The target was a bacterial acyl carrier protein, with the sequence: MSRDDLIQKLIELASKRFERPAAELAPDADFFEKLGIDSFQAMELMTDLEEEFDIEIPDYELQGVNTFTKLAEVIEPRL

The starting binder was a nanobody, numbered here sequentially along its chain: EVQLVESGGGLVQAGGSLRLSCAASGSISGIIEMGWYRQAPGKQRVVVASILSDGITKYSNSVKGRFTISRDNAKNTVYLQMNSLKPEDTAVYYCWLALSYHNMYWGQGTQVTVSS

Modelled complex:
Amino acid sequence: MSRDDLIQKLIELASKRFERPAAELAPDADFFEKLGIDSFQAMELMTDLEEEFDIEIPDYELQGVNTFTKLAEVIEPRL
Amino acid sequence: EVQLVESGGGLVQAGGSLRLSCAASGSISGIIEMGWYRQAPGKQRVVVASILSDGITKYSNSVKGRFTISRDNAKNTVYLQMNSLKPEDTAVYYCWLALSYHNMYWGQGTQVTVSS
């Protein structure tokens, strides 16, 4: 799956989890400052994506991950 | 740089209680959110609870009414009071904190084991 396809899949998962239109979830927008997603919601999303892709993401790799584009960069090597 | 140290885990019988603590140290300029997640062997991580700097709390449905999160801002410490414990609560419990949108830190975890 391409990087862009992965980013779109992550946005769709987040759209479903947060009940927000996918169009509001810009790939390079900061989760917390721009999109209003808090840490609890971000951790819920991490659980959803680990289940969806059947992967485990170490906590230290999530340091500084605050956009869907950056999240895709962490996930892609584990697919 | 921030370090998180969890404590208070252990072995307890079903129906019992434990209180977890997580103390933050290092270069702390304000904590906007602290929380707990847990992970049992072979299972996905599950968010348990969080608390914002203004005191607003959130809980997963599986722990509502049994667990209480609180914080001591003067000590940069978050607590998780766990009551009415069940074998299903057995996991490693990790704390986290957020200083800003890109400054999140995680602890190393504390084992909680609930025997039937």

Every structure and binding outcome described here was predicted by computation rather than measured.

## Trial 1: K58R

Lys58, in the binder's CDR2, formed a salt bridge with target Asp38 and lay against Phe40. The K58R variant was predicted to bind the target worse, so the starting design remained the current lead. No reliable pose emerged. Arginine preserves the positive charge, so its larger, flatter end group may have been hard to accommodate in these surroundings.

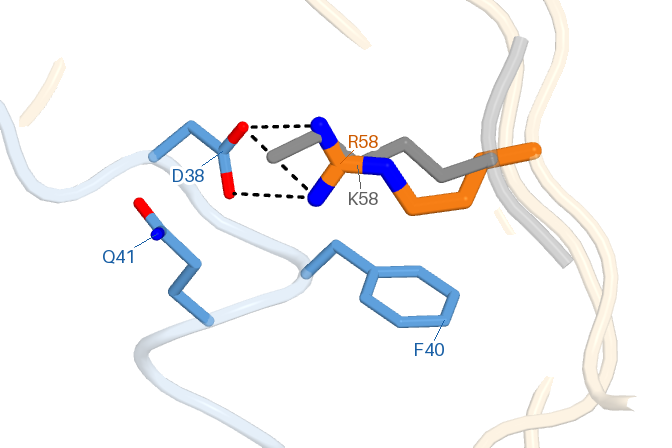
K58R beside target Asp38, Phe40 and Gln41, with the old side chain gray, the new one orange and target residues blue. These views use one predicted model apiece and draw its polar contacts as dashes; a bond that most other predictions lack is treated as absent in the text.

## Trial 2: Y101R

Tyr101, in CDR3, rested against the target's Glu33. When Y101R was set against the current lead, its predicted binding was inferior, and it was dropped. Arginine might have paired with that glutamate, but the complex could not be modelled with confidence. A complementary charge nearby was apparently not enough.

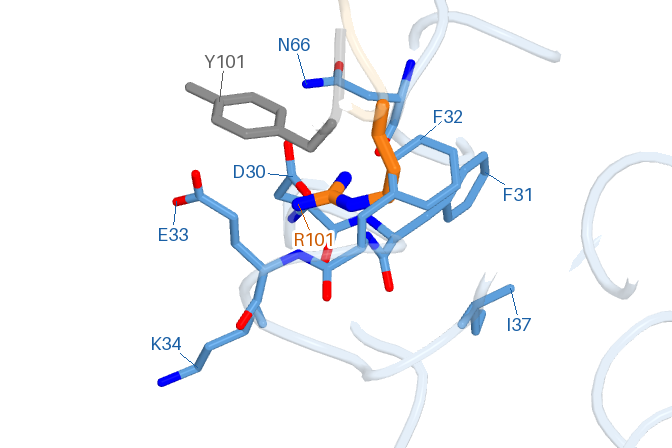
Y101R overlaid on the lead's pose, near target residues including Phe32, Glu33 and Lys34.

## Trial 3: S50T

Ser50, in CDR2, touched the ring of target Phe40. Under S50T, predicted binding was worse, and serine was retained. Threonine keeps the hydroxyl and adds only a methyl group, yet the variant had no dependable pose, leaving no contacts to explain the result.

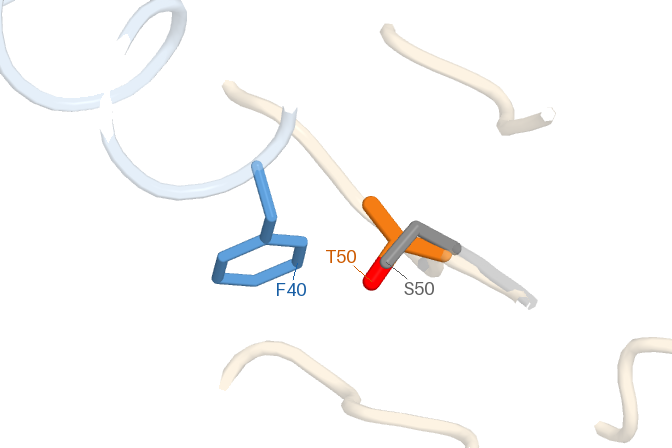
S50T overlaid on the lead's pose, beside target Phe40.

## Trial 4: E33R

The binder's Glu33, in CDR1, hydrogen-bonded to the side chain of target Ser39 and the backbone of Ser39 and Phe40, while sitting close to the like charge of Asp38. Predicted binding after E33R was reduced, and the lead stood. The variant's placement was uncertain. Reversing the charge should have removed the repulsion, but arginine cannot accept hydrogen bonds as a carboxylate does, and these probably mattered more.

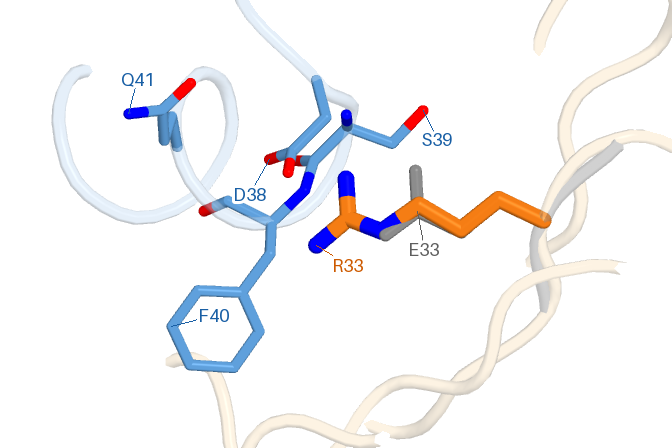
E33R overlaid on the lead's pose, near target Asp38, Ser39, Phe40 and Gln41.

## Trial 5: E33L

The same binder glutamate, hydrogen-bonded to target Ser39 and Phe40, was next replaced by leucine. The E33L variant was expected to bind less well and was discarded. It too lacked a trustworthy pose. Leucine removes the negative charge without adding a positive one, so the likely problem shared with arginine was the loss of hydrogen-bond acceptors.

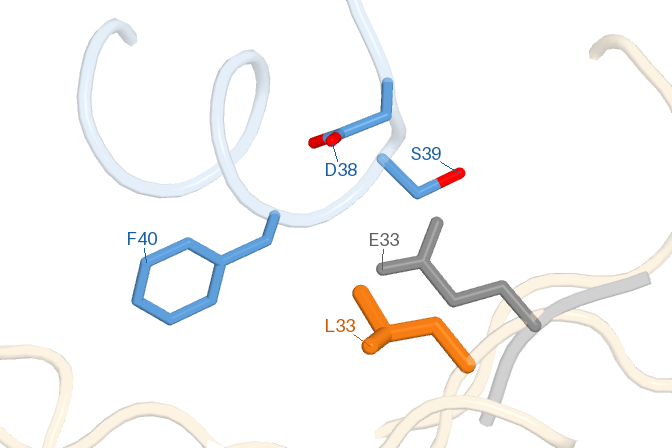
E33L beside target Asp38, Ser39 and Phe40.

## Trial 6: H102K

His102, in CDR3, only grazed target Gly64 and Asn66. Compared with the current lead, H102K proved inferior in predicted binding, and histidine stayed. No convincing pose was obtained, and such faint original contacts did not explain the loss.

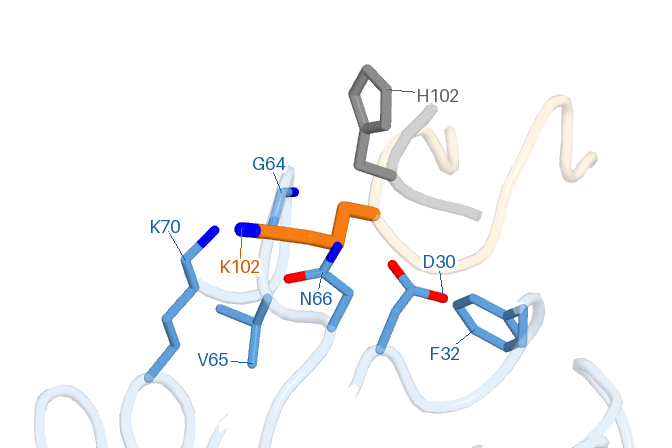
H102K overlaid on the lead's pose, near target residues including Phe32, Gly64 and Asn66.

## Trial 7: L52H

Leu52, in CDR2, made no consistent contact with the target. Under L52H, predicted binding was better, and the variant became the current lead. His52 made no consistent contact either, so direct interactions did not account for the gain. A more polar side chain may have suited the exposed site or subtly altered the loop.

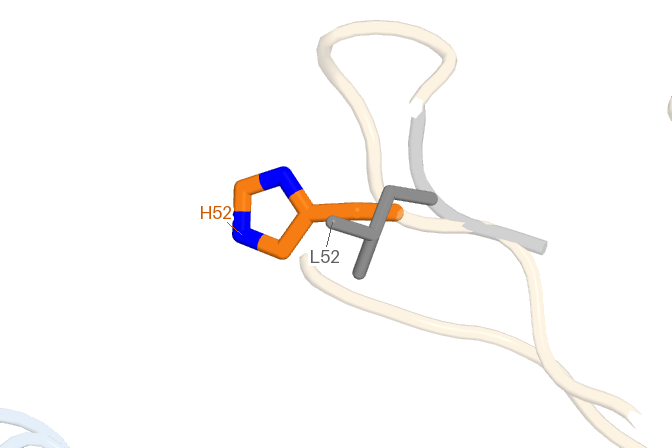
L52H, with no target residue close enough to be drawn.

## Trial 8: E33R

In the lead carrying His52, the binder's Glu33 lay against target Asp38 and Ser39 and hydrogen-bonded to the serine's side chain and backbone. Predicted binding after E33R was greatly reduced, and glutamate was kept. Again the complex could not be placed reliably. The Ser39 hydrogen bonds appeared to outweigh the neighbouring like charge in this background as well.

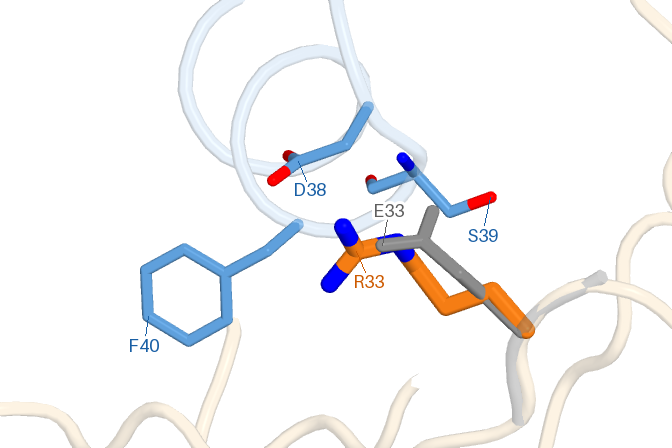
E33R overlaid on the lead's pose, near target Asp38, Ser39 and Phe40.

## Trial 9: K58R

The binder's Lys58 still paired with target Asp38 and touched Phe40 when arginine was tried there again. This K58R variant was predicted to bind better and became the current lead.

Arg58 kept the salt bridge and lay along Asp38, Phe40 and Gln41. The binder's His52 now touched and hydrogen-bonded to Asp38, and its Gln44 gained a hydrogen bond to the backbone of target Glu50. Meanwhile, binder Arg45 lost a salt bridge to target Asp59, and His102 left target Asp30 and Glu33. Only His52 distinguished this variant from that of trial 1, suggesting that histidine and arginine worked together around Asp38.

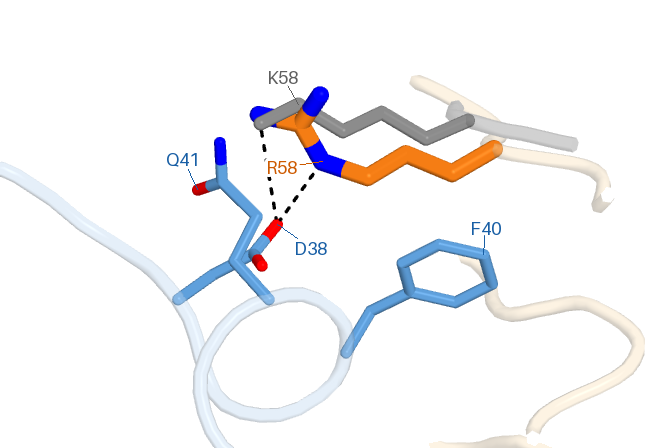
K58R beside target Asp38, Phe40 and Gln41.

## Trial 10: S50I

The binder's Ser50, still touching target Phe40, was changed to isoleucine. Set against the current lead, S50I was far inferior in predicted binding and was not kept. Ile50 reached both Ser39 and Phe40, but its neighbours gave ground. Binder Glu33 lost its hydrogen bond to the Phe40 backbone, Arg58 no longer lay closely against Asp38, and Trp96 lost touch with Phe40. In this background, the added bulk may have disturbed more than it contributed.

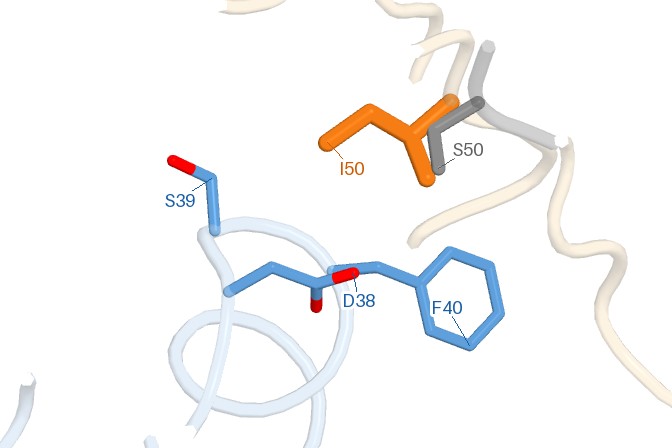
S50I beside target Asp38, Ser39 and Phe40.

## Trial 11: W96F+M104Y

Both substitutions fell in CDR3. Trp96 covered target Ser39, Phe40 and Met43, while Met104 touched Ser39 and hydrogen-bonded through its backbone to Gln63. Under W96F+M104Y, predicted binding was much worse, and both were rejected. No credible pose was found. The smaller ring at 96 may have left a gap, or the rigid tyrosine may have crowded Ser39, but the two effects could not be separated.

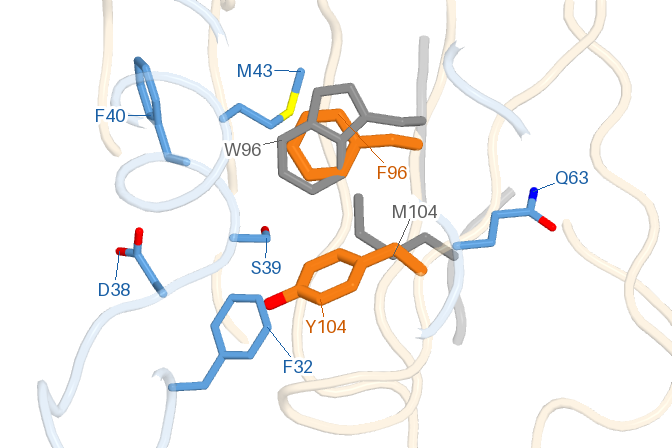
W96F+M104Y near target residues including Ser39, Phe40, Met43 and Gln63.

## Trial 12: S100E

Ser100, in CDR3, had no lasting contact with the target. Predicted binding after S100E was improved, and the variant became the current lead. Glu100 merely brushed target Ser39, while the binder's His102 came to rest against target Phe32. The benefit may therefore have come indirectly, through a shift in the loop.

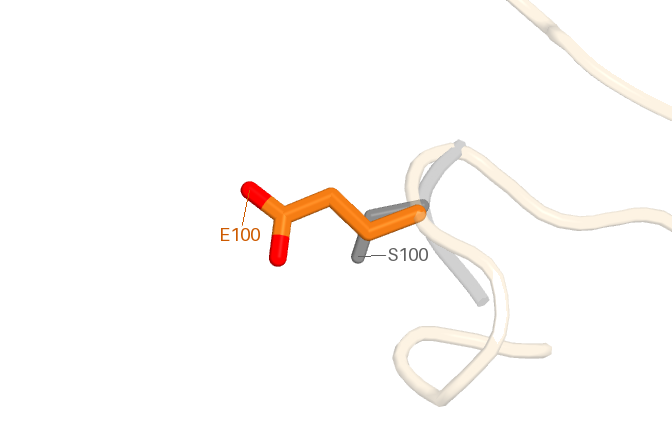
S100E, with no target residue close enough to be drawn.

## Trial 13: S50I+Y101R

In the lead carrying Glu100, the binder's Ser50 touched target Phe40. Its Tyr101 lay against target Phe32 and Asp38, with a backbone hydrogen bond to Ser39. The S50I+Y101R variant was predicted to bind better, and both substitutions entered the current lead.

Ile50 spanned Asp38, Ser39 and Phe40, whereas Arg101 made no persistent target contact. Binder Trp96 gained a hydrogen bond to Ser39, and binder Gln44 traded contact with target Glu50 for contact with Thr47, including a hydrogen bond to its backbone. Binder Glu33 lost its close fit against Ser39 and its bond to the Phe40 backbone.

Each substitution had lowered predicted binding alone in an earlier background, so neither could be credited separately. Perhaps withdrawing the tyrosine let the interface settle around isoleucine, although Glu100 may also have changed what was tolerated.

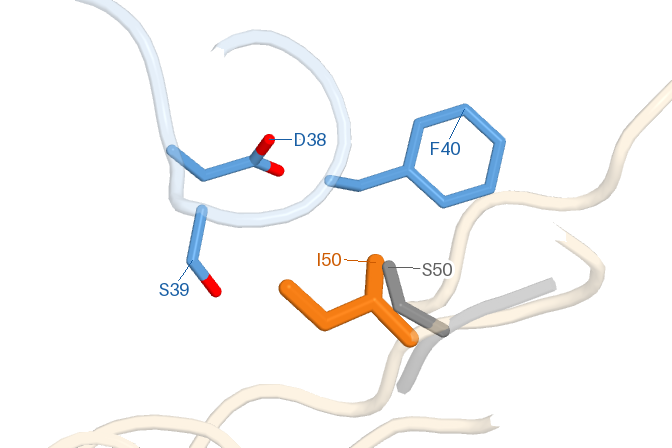
The S50I substitution beside target Asp38, Ser39 and Phe40.

## Trial 14: R58P

The binder's Arg58 formed a salt bridge with target Asp38 and lay against Phe40 and Gln41. Measured against the current lead by prediction, R58P was far inferior as a binder, and arginine stayed. The variant had no well-defined pose. Proline offers neither the charge nor the reach of arginine, and its ring may also have strained the backbone.

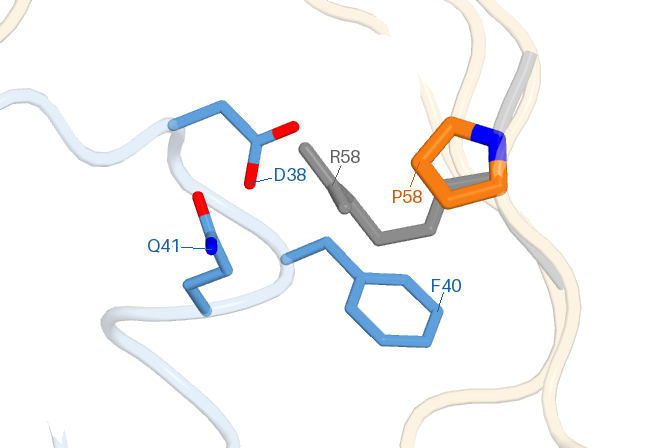
R58P overlaid on the lead's pose, near target Asp38, Phe40 and Gln41.

## Trial 15: E33G

The binder's Glu33 now touched target Asp38 and still hydrogen-bonded to the side chain and backbone of Ser39. Under E33G, predicted binding was much worse, and the lead was unchanged. No secure pose emerged. Since glycine adds no bulk, crowding could hardly explain every loss at this position. The missing carboxylate was the more likely common cause.

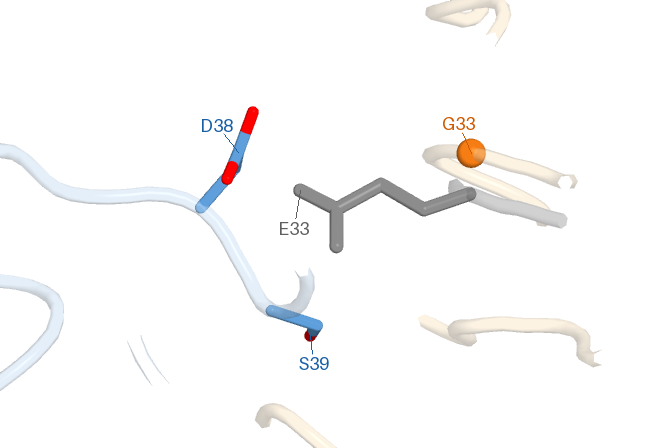
E33G beside target Asp38 and Ser39.

## Trial 16: R58S

Binder Arg58, paired with target Asp38 and touching Phe40 and Gln41, was next replaced by serine. Predicted binding after R58S was sharply reduced, and the substitution was discarded. The pose was again unresolved. Serine lacks proline's backbone constraint, so the two results together pointed to the loss of the long, positively charged side chain.

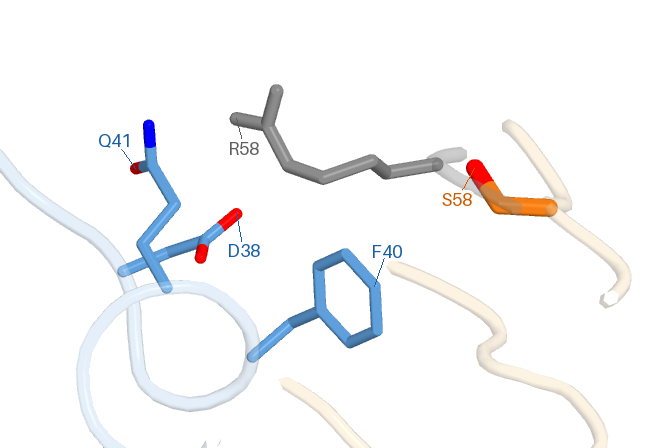
R58S beside target Asp38, Phe40 and Gln41.

## Trial 17: I50Y

The binder's Ile50 sat against target Asp38, Ser39 and Phe40. The I50Y variant was predicted to bind worse, and isoleucine was retained. Tyr50 touched Asp38 and Phe40 but not Ser39. The binder's Glu33 and His52 both lost contact with Asp38, and the histidine's hydrogen bond went too. The large ring probably displaced these neighbours.

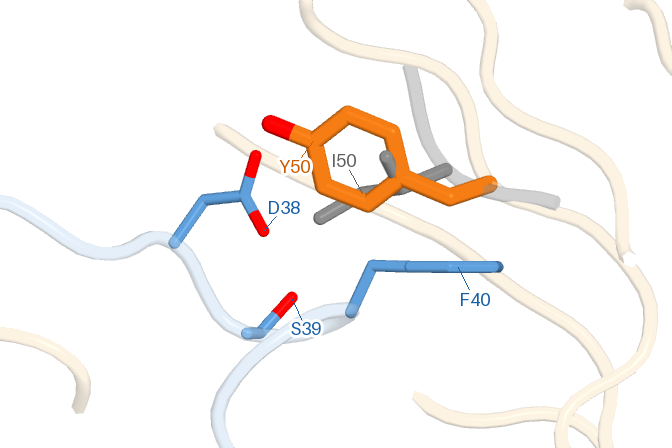
I50Y beside target Asp38, Ser39 and Phe40.

## The final design

The best design overall was the lead from trial 13, carrying S50I+L52H+K58R+S100E+Y101R. It had a confidently modelled interface and was predicted to bind far better than the starting nanobody.

Its sequence was: EVQLVESGGGLVQAGGSLRLSCAASGSISGIIEMGWYRQAPGKQRVVVAIIHSDGITRYSNSVKGRFTISRDNAKNTVYLQMNSLKPEDTAVYYCWLALERHNMYWGQGTQVTVSS

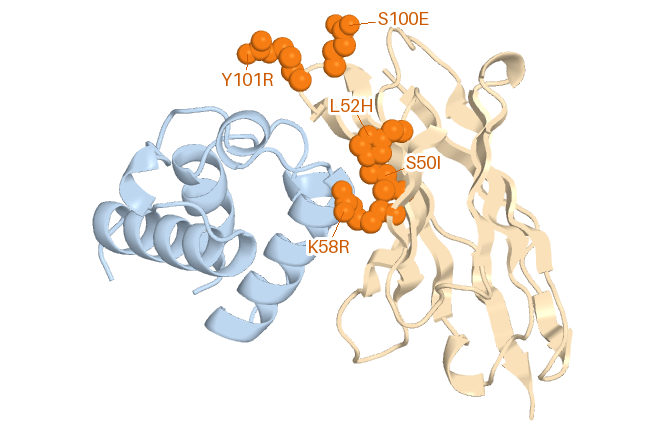
The final complex, with the target pale blue, the binder pale orange and side chains that differ from the start as orange spheres.

## What the target wants from a binder

The predictions centred on target Asp38, Ser39 and Phe40, where a loop enters a helix. They favored glutamate at binder position 33 to accept hydrogen bonds from Ser39, despite the nearby acid. For Asp38, they favored a long, positive side chain at 58 and a hydrogen-bonding partner at 52, with arginine preferred over lysine only once His52 was present. Isoleucine at 50 covered all three target residues, but was favored only alongside Glu100 and Arg101, which themselves made little or no contact.

Nonpolar binder side chains carried much of the remaining modelled interface. Trp96 and Met104 met target Ser39 and Met43, with Trp96 also reaching Phe40, and His102 added a ring against Phe32. The binder's framework contributed too, though it was never varied. Val47 touched target Phe40, Met43 and Glu44, Tyr37 hydrogen-bonded to Asp59, Arg45 paired with Glu50, and Trp106 covered Asp59, Tyr60, Leu62 and Gln63.

The predictions disfavored removing the binder's carboxylate at 33, shortening the side chain at 58, placing tyrosine at 50 and making W96F+M104Y together. Threonine at 50 and lysine at 102 were also disfavored, though tested only in the starting design. Because preferences at 50, 58 and 101 shifted as other residues changed, the predictions favored judging these positions in combination with their neighbours.